A phenylalanine on a helix, with a leucine and an alanine close by, gives this site a distinctly greasy patch. The target is a SAM-dependent methyltransferase from Propionibacteriaceae, possibly just one domain of it, and the binder is a 73-residue minibinder with two helices. Every structure and binding effect here comes from computation, not measurement.

Target sequence: MSAQRAAAQCWQAIAAVLTGERPEPPARPDWRADSVADWLVSLGWDRQALGERRRHCQQERLVWPDRLPDDLASGLEFARYSALLAEVRRLLGVDGLPSAIHHGPRIIGPAEERLLREVPPHSVQS

Starting binder: GEEEEEEEEEEERKRRDLKALISRFRYRQKKYFERGEELVESGGDEEAFEELIADMESDHENFKHQVKIILAQ

Modelled complex:
């Protein structure tokens, strides 16, 4: 499996488990969590939309993130997928974990800074 | 030969995947316990604990499913 195909499968798997949809990834997917998060936001799945989906699934007693579909699991680089998904969920505020207390100067990286900017009105709901 | 090396690489990847899965599951369980302790200290209501429990249940179901996926590869 080519390196681009492996990354594309991983991006699609992440979208599938977080949103239930299978959007086509960009032509040149990488392995950066901020790239995946930006892509999901561009599709309308920002922090607010994913948070609403998480809460909805919880209220309906549905598993979220969704179970990984079998066809997307076949040949998946699972360790890379798992690490990437965890970081995407952290960046988008839907990992269900207590916030780290490192809001100090050392911790603000490009991905966290971008997430802080996701408050603007161009966030699109469903 | 080449097929034997590919099979050994596949088994090593499967082992690595299971170790990563278990390590992440353990980490998240620790964080859920911390969330629970924080809820006690802050006087969290039934809804807050139900949200915590729902997160833990989903993580457990996904752990079970992912173990099965990796072992079936």
């Amino acid at each position: 499996m080519s390196a681009q195909r492996a990354a594309a499968q991983c991006w699609q798997a992440i979208a599938a488990v977080l949103t239930g949809e299978r959007p086509e990834p960009p032509a040149r997917p990488d392995w950066r969590a901020d790239s995946v998060a930006d892509w999901l936001v561009s599709l309308g799945w920002d922090r607010q939309a994913l948070g609403e989906r998480r809460r909805h699934c919880q209220q309906e007693r549905l598993v979220w993130p969704d179970r990984l579909p079998d066809d997307l699991a076949s040949g998946l680089e699972f360790a890379r997928y798992s690490a990437l998904l965890a970081e995407v969920r952290r960046l988008l505020g839907v990992d269900g974990l207590p916030s780290a207390i490192h809001h100090g100067p050392r911790i603000i990286g490009p991905a966290e800074e971008r997430l802080l900017r996701e408050v603007p009105p161009h966030s699109v709901q469903s | 030969g080449e097929e034997e090396e590919e099979e050994e690489e596949e088994e090593e990847r499967k082992r690595r995947d299971l170790k990563a899965l278990i390590s992440r599951f353990r980490y998240r369980q620790k964080k859920y316990f911390e969330r629970g302790e924080e809820l006690v200290e802050s006087g969290g209501d039934e809804e807050a604990f139900e949200e915590l429990i729902a997160d833990m249940e989903s993580d457990h179901e996904n752990f079970k499913h992912q173990v099965k996926i990796i072992l079936a590869q």

The binder's first helix runs from target Phe78 past Ala86 to the loop carrying Leu97 and Pro98. Its second follows target Arg54, Gln58 and the Val63 to Leu68 loop back to Phe78. Each variant is compared with the baseline, meaning the best design so far.

Incorporating D17S+E61R is predicted to reduce affinity sharply. In the baseline, binder Asp17 rests on target Phe78, while binder Glu61 lies against target Val63 and forms a salt bridge with Arg67. The variant has no reliable pose. An arginine facing Arg67 could be repelled, but the two changes aren't separated.

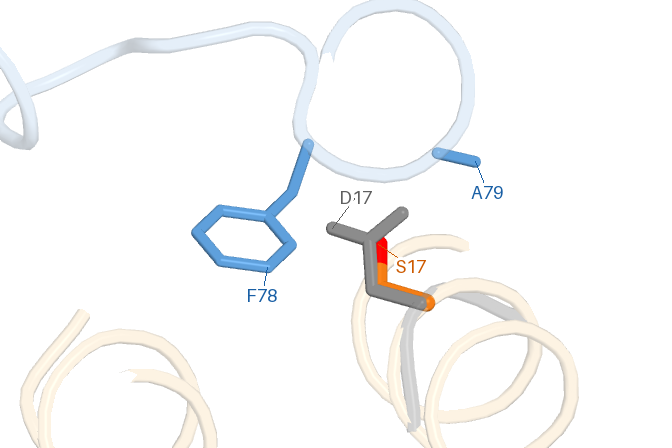
D17S near target Phe78 and Ala79, overlaid on the baseline pose, with the old side chain gray, the new one orange and target residues blue. Only one of the repeated predictions is pictured each time, with dashes for its possible hydrogen bonds; the text goes by what most predictions agree on, which may be fewer bonds.

Here is the call for R16Q+E61I: predicted binding is roughly flat. Binder position 16 has no steady contact either way. Ile61 keeps the contact with target Val63 but gives up the salt bridge, and the pose shifts. That charge pair looks dispensable, and the baseline stays.

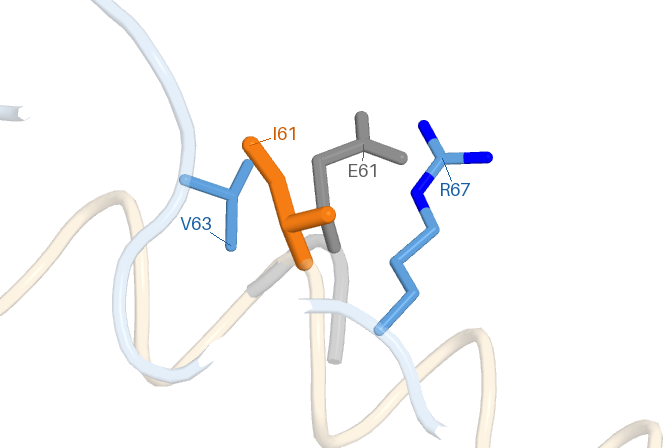
E61I with target Val63 and Arg67.

The I70K+Q73N variant may well bind far less tightly than the baseline, going by the model. Binder Ile70 sits against target Phe78, whereas binder Gln73 only grazes target Ala73. No dependable pose emerges, and my suspicion falls on putting a charge where a hydrocarbon side chain covers the ring.

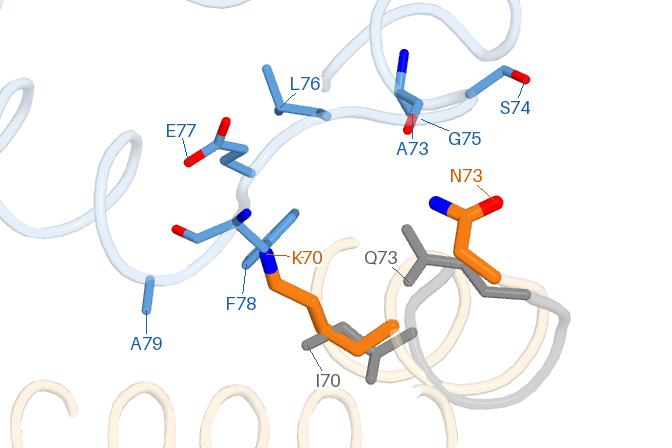
I70K+Q73N overlaid on the baseline pose, near target Ala73 to Ala79.

What K31G+I69L does, basically, is boost predicted binding. Binder Leu69 meets the same target residues as the isoleucine: Leu68, Ala73 and Phe78. Gly31 loses most of the lysine's contact with target Leu97 and Pro98, while binder Glu61 now leans on target Arg67. Leucine's shape may fit the patch better, but the contacts don't settle which change helps. Both enter the baseline.

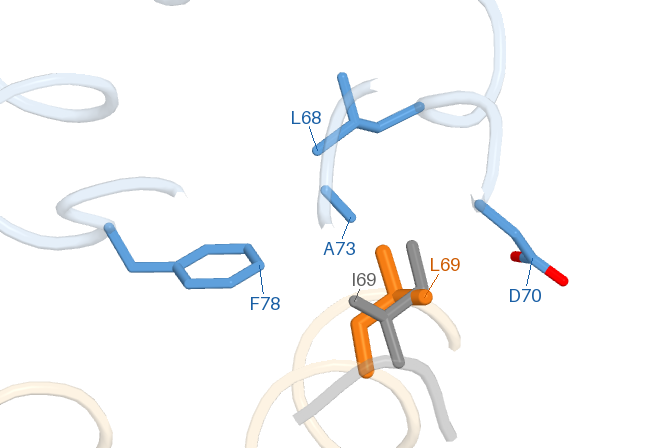
I69L among target Leu68, Ala73 and Phe78.

Bearing A20G+E34H, the binder is expected to bind with about the same strength. Its His34 settles on target Pro98 and Ile101, improving on the glutamate's glancing contact, but Gly20 loses the alanine's contact with target Ala79. The pose shifts, costing binder Asp17 a backbone hydrogen bond and binder Glu61 its packing on target Arg67. Gains and losses may cancel, and neither change is kept.

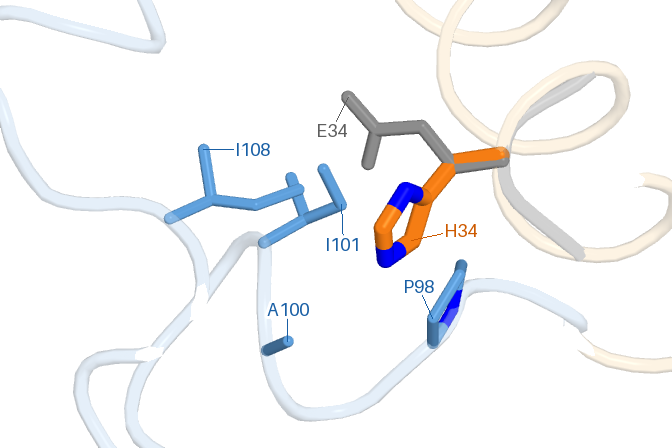
E34H with target Pro98 and Ile101, the old binder overlaid on the new pose.

Incorporating R24M+E38D should leave modelled affinity about where it is. Binder Met24 lies on target Ala86 as the arginine does, so that contact apparently needs no charge. Binder position 38 only brushes target Pro98 with either acid.

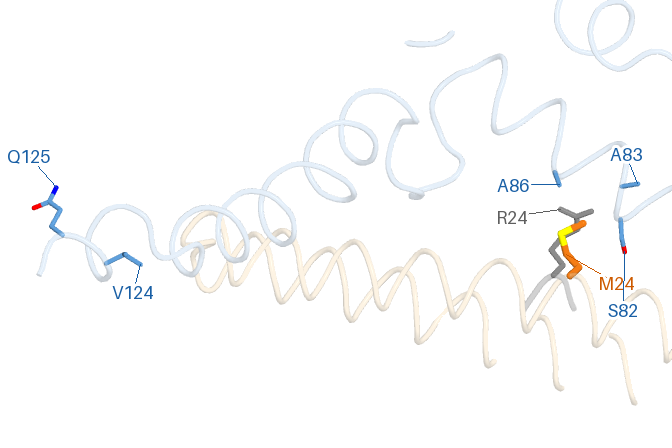
R24M with target Ser82, Ala83 and Ala86.

For E38I+L69Y, the computed call is that binding goes down. Binder Ile38 gains packing on target Pro98. Tyr69 keeps target Ala73 and Phe78 and hydrogen-bonds to the backbone of Ala73 and Ser74, but loses Leu68. Binder His65 and Gln73 also lose their hydrogen bonds to the target backbone, so the larger ring may be displacing its neighbors.

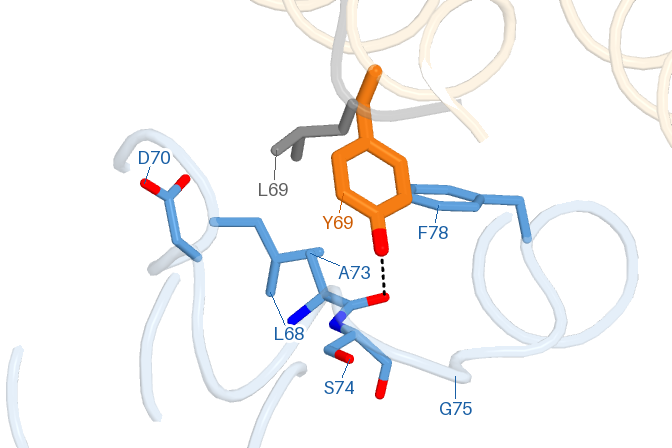
L69Y with target Leu68, Ala73, Ser74 and Phe78.

The E34A+E51R variant may well match the baseline in predicted affinity. Binder Ala34 remains marginal beside target Pro98. At binder position 51, a glutamate skimming target Gln58 becomes an arginine near target Arg55. Like charges ought to repel, but perhaps this edge leaves them room to avoid each other.

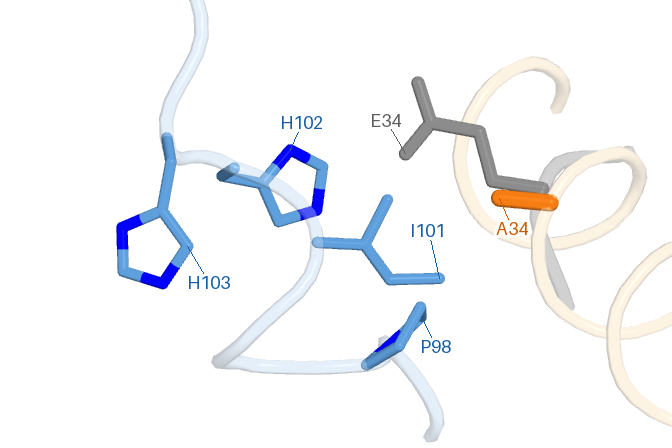
E34A near target Pro98 and His102.

What Y32W+R35K does in the model is leave binding much as it was. Binder Trp32 hardly reaches target Leu97, which the tyrosine lies against. Lys35 keeps target Pro98 and sheds both the arginine's hydrogen bond to the target Gly96 backbone and its uncomfortable closeness to Arg54.

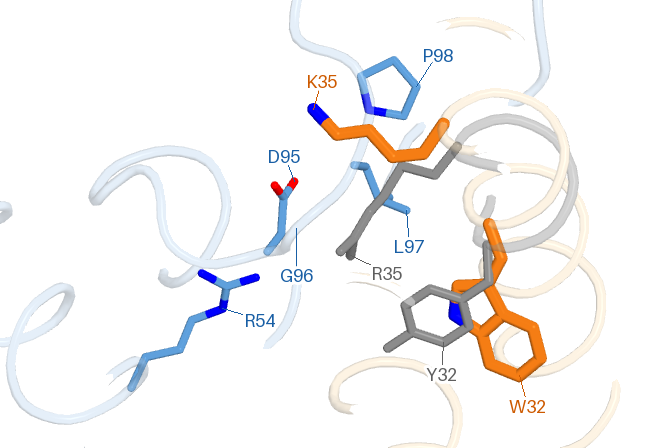
Y32W+R35K with target Arg54, Gly96, Leu97 and Pro98.

Bearing Y32L+R35K, the binder is predicted to bind more strongly. Its Lys35 behaves as before, but Leu32 stays against target Leu97, and binder Glu51 gains packing on target Arg54. Only position 32 differs from the previous variant, so leucine outdoes tryptophan here, plausibly through a neater nonpolar fit. Both changes join the baseline.

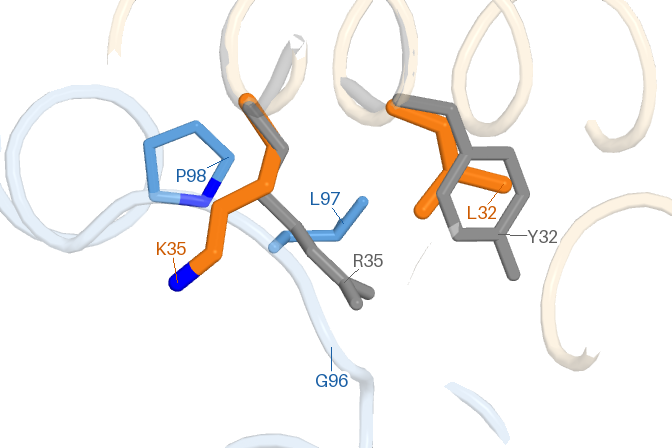
Y32L+R35K with target Gly96, Leu97 and Pro98, the old binder overlaid on the new pose.

Incorporating R16Y+D17N is expected to cut affinity steeply, and no convincing pose forms. In the baseline, binder Asp17 touches target Phe78 and hydrogen-bonds to the Ala79 backbone, while binder Arg16 has no steady partner. This pair alone can't tell us which change matters.

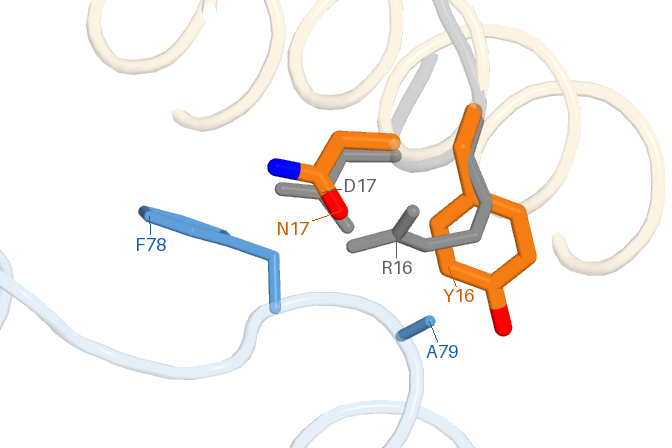
R16Y+D17N overlaid on the baseline pose, near target Phe78 and Ala79.

The call for R16Y+E38S is that predicted binding is far down, again without a trustworthy pose. Binder Glu38 rests on target Pro98 in the baseline, but Tyr16 is the change shared with the previous variant. The baseline contacts don't explain why it would hurt.

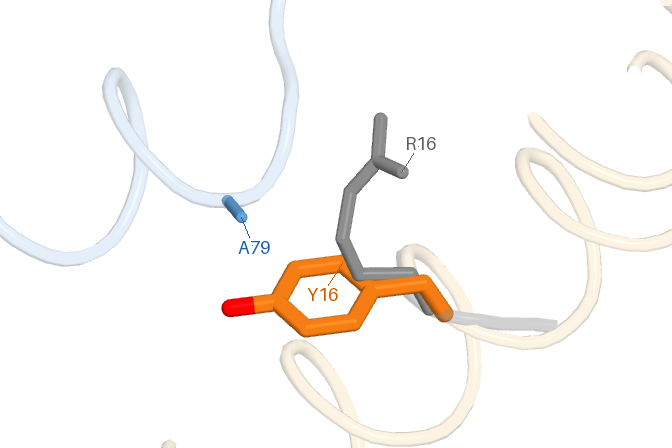
R16Y overlaid on the baseline pose, near target Ala79.

The D17N+Q66N variant may well bind as tightly as the baseline, by prediction. Binder Asn17, similar in shape to aspartate, preserves both the target Phe78 contact and the Ala79 hydrogen bond. Binder Asn66 meets target Phe78, which the glutamine only skims. Since Asn17 is tolerated here, Tyr16 becomes the likelier cause of the earlier drops.

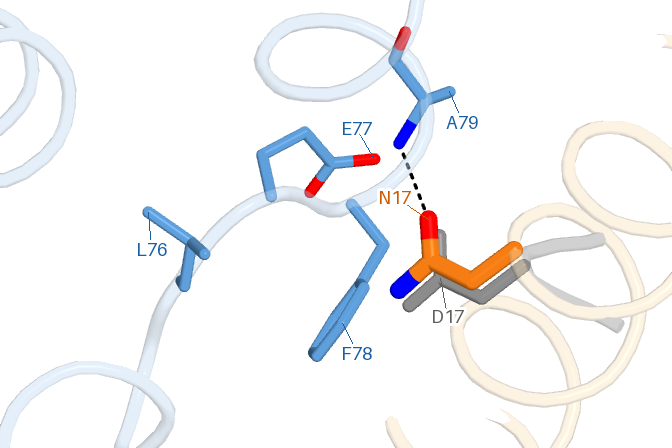
D17N with target Phe78 and Ala79.

What K35S+Q73W does is reduce computed binding. Binder Ser35 still touches target Pro98, but Trp73 trades the glutamine's hydrogen bond to the target Ala73 backbone for a faint contact with Ser74. That lost bond is a plausible cause, though the shorter serine may contribute.

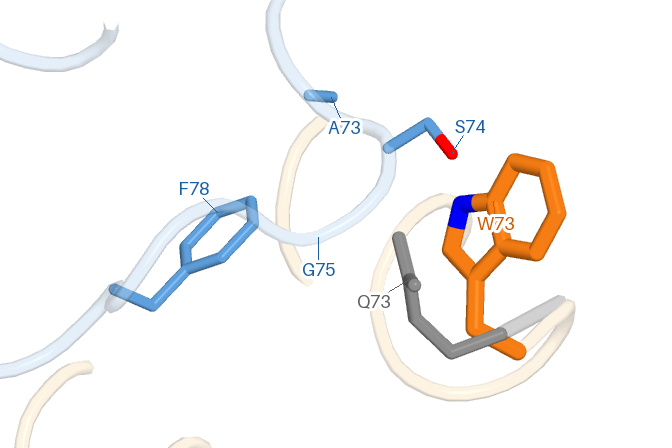
Q73W with target Ala73 and Ser74.

Bearing R24T+Q66N, the binder shows essentially unchanged predicted strength. Its Thr24 exchanges packing on target Ala86 for a hydrogen bond to Ser82, and binder Asn66 again meets target Phe78. Binder Arg13 also picks up hydrogen bonds to the backbone of target Gly75 and Leu76. The extra bonds bring no clear gain, so the baseline stands.

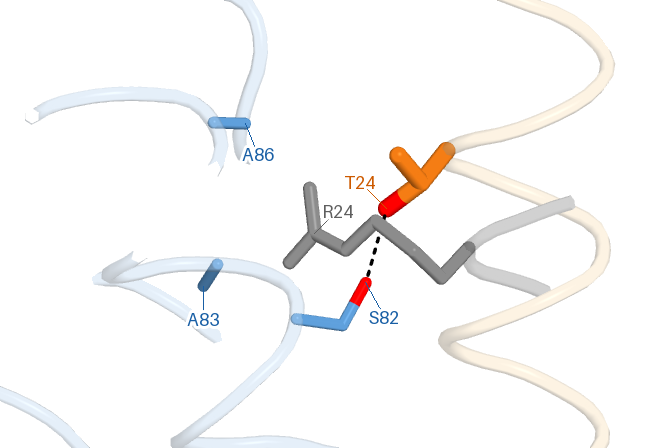
R24T with target Ser82 and Ala86.

Incorporating L32E+E57L is not expected to alter affinity appreciably. Binder Glu32 mostly lets go of target Leu97, and binder Leu57 loses the glutamate's salt bridge to target Arg61. The contacts don't explain this tolerance, which cautions against treating Leu32 as essential.

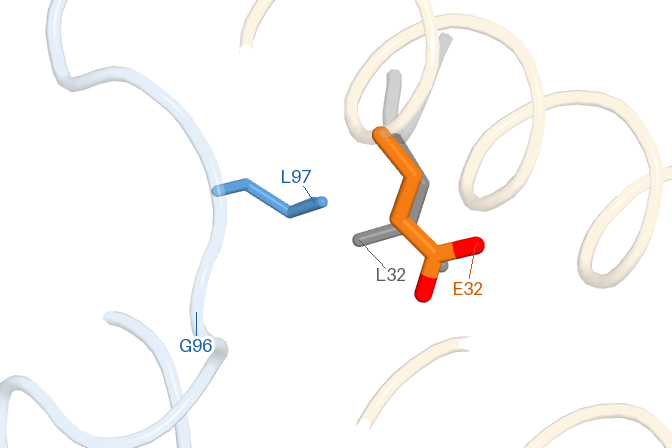
L32E with target Gly96 and Leu97.

Here is the call for R24D+S58I: modelled binding is far down, with no credible pose. Binder Ser58 normally hydrogen-bonds to the target Trp64 backbone, which an isoleucine side chain cannot do, and the added bulk may crowd that loop. An aspartate replacing binder Arg24 could also sit poorly on target Ala86, so the cause stays open.

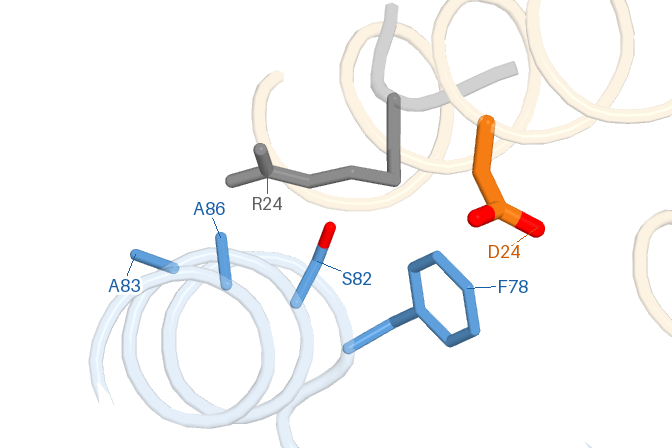
R24D with target Ser82, Ala83 and Ala86.

The R24H+R28M variant may well bind less tightly than the baseline, the model suggests. Binder His24 only skirts target Ser82 and Ala86. Met28 lands on target Leu97, as does binder Tyr27, but the arginine's hydrogen bond to the target Asp95 backbone disappears, along with binder Asp17's to target Ala79. Those losses seem to outweigh removing a like charge beside target Arg89.

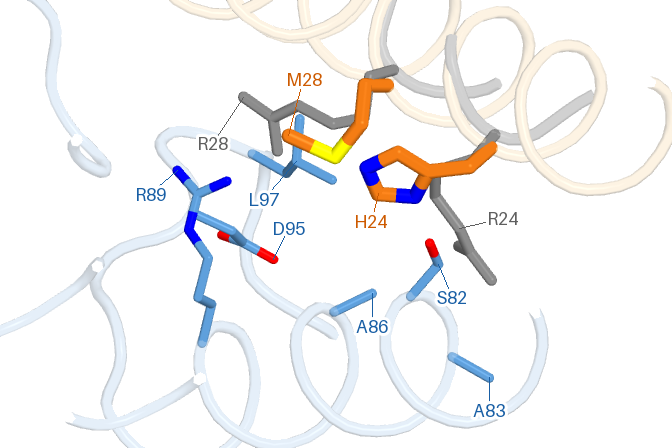
R24H+R28M with target Ala86, Arg89, Asp95 and Leu97.

What D59S+L69K does is lower predicted binding drastically, leaving no reliable pose. Binder Asp59 scarcely touches target Arg89, whereas binder Leu69 nestles among target Leu68, Ala73 and Phe78. Forcing a charge into that greasy patch is the likelier problem.

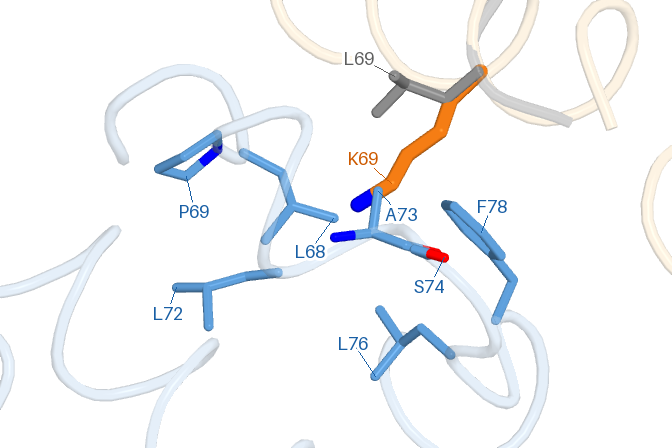
L69K overlaid on the baseline pose, among target Leu68, Ala73 and Phe78.

The best design overall is therefore K31G+Y32L+R35K+I69L, which has a confidently modelled interface and is predicted to bind better than the starting binder.

Final binder: GEEEEEEEEEEERKRRDLKALISRFRYRQKGLFEKGEELVESGGDEEAFEELIADMESDHENFKHQVKLILAQ

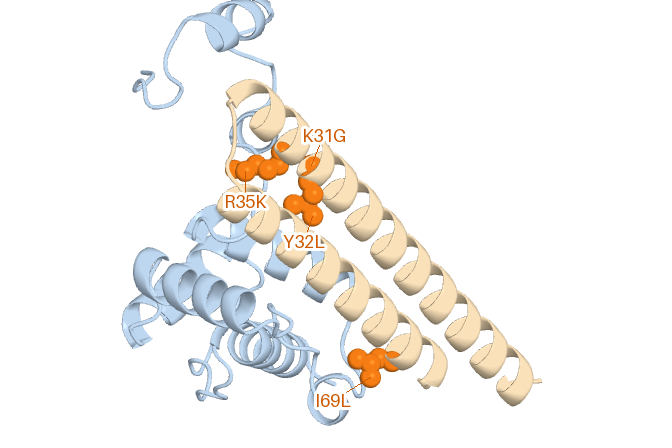
The final complex, target pale blue and binder pale orange, with side chains that differ from the start as orange spheres.

So what does this target want? The predictions favor aliphatic side chains at binder positions 69 and 70, covering target Phe78 and its neighbors, with aspartate or asparagine at binder 17 bonding to the target Ala79 backbone. They also favor retaining the binder's other links to the target backbone, from Arg28, Ser58, Asn62, His65 and Gln73, along with binder Glu51 and Asp55 facing target Arg54, though none of these is tested alone. By the target's Leu97 and Pro98 loop, binder Gly31, Leu32 and Lys35 make the preferred combination.

Binder positions 24, 34, 57 and 66 allow some variation. With the caveat that every change comes in a pair, the predictions argue against lysine at 69 or 70, tyrosine at 16 or 69, arginine at 61, tryptophan at 73, and the combination of aspartate at 24 with isoleucine at 58.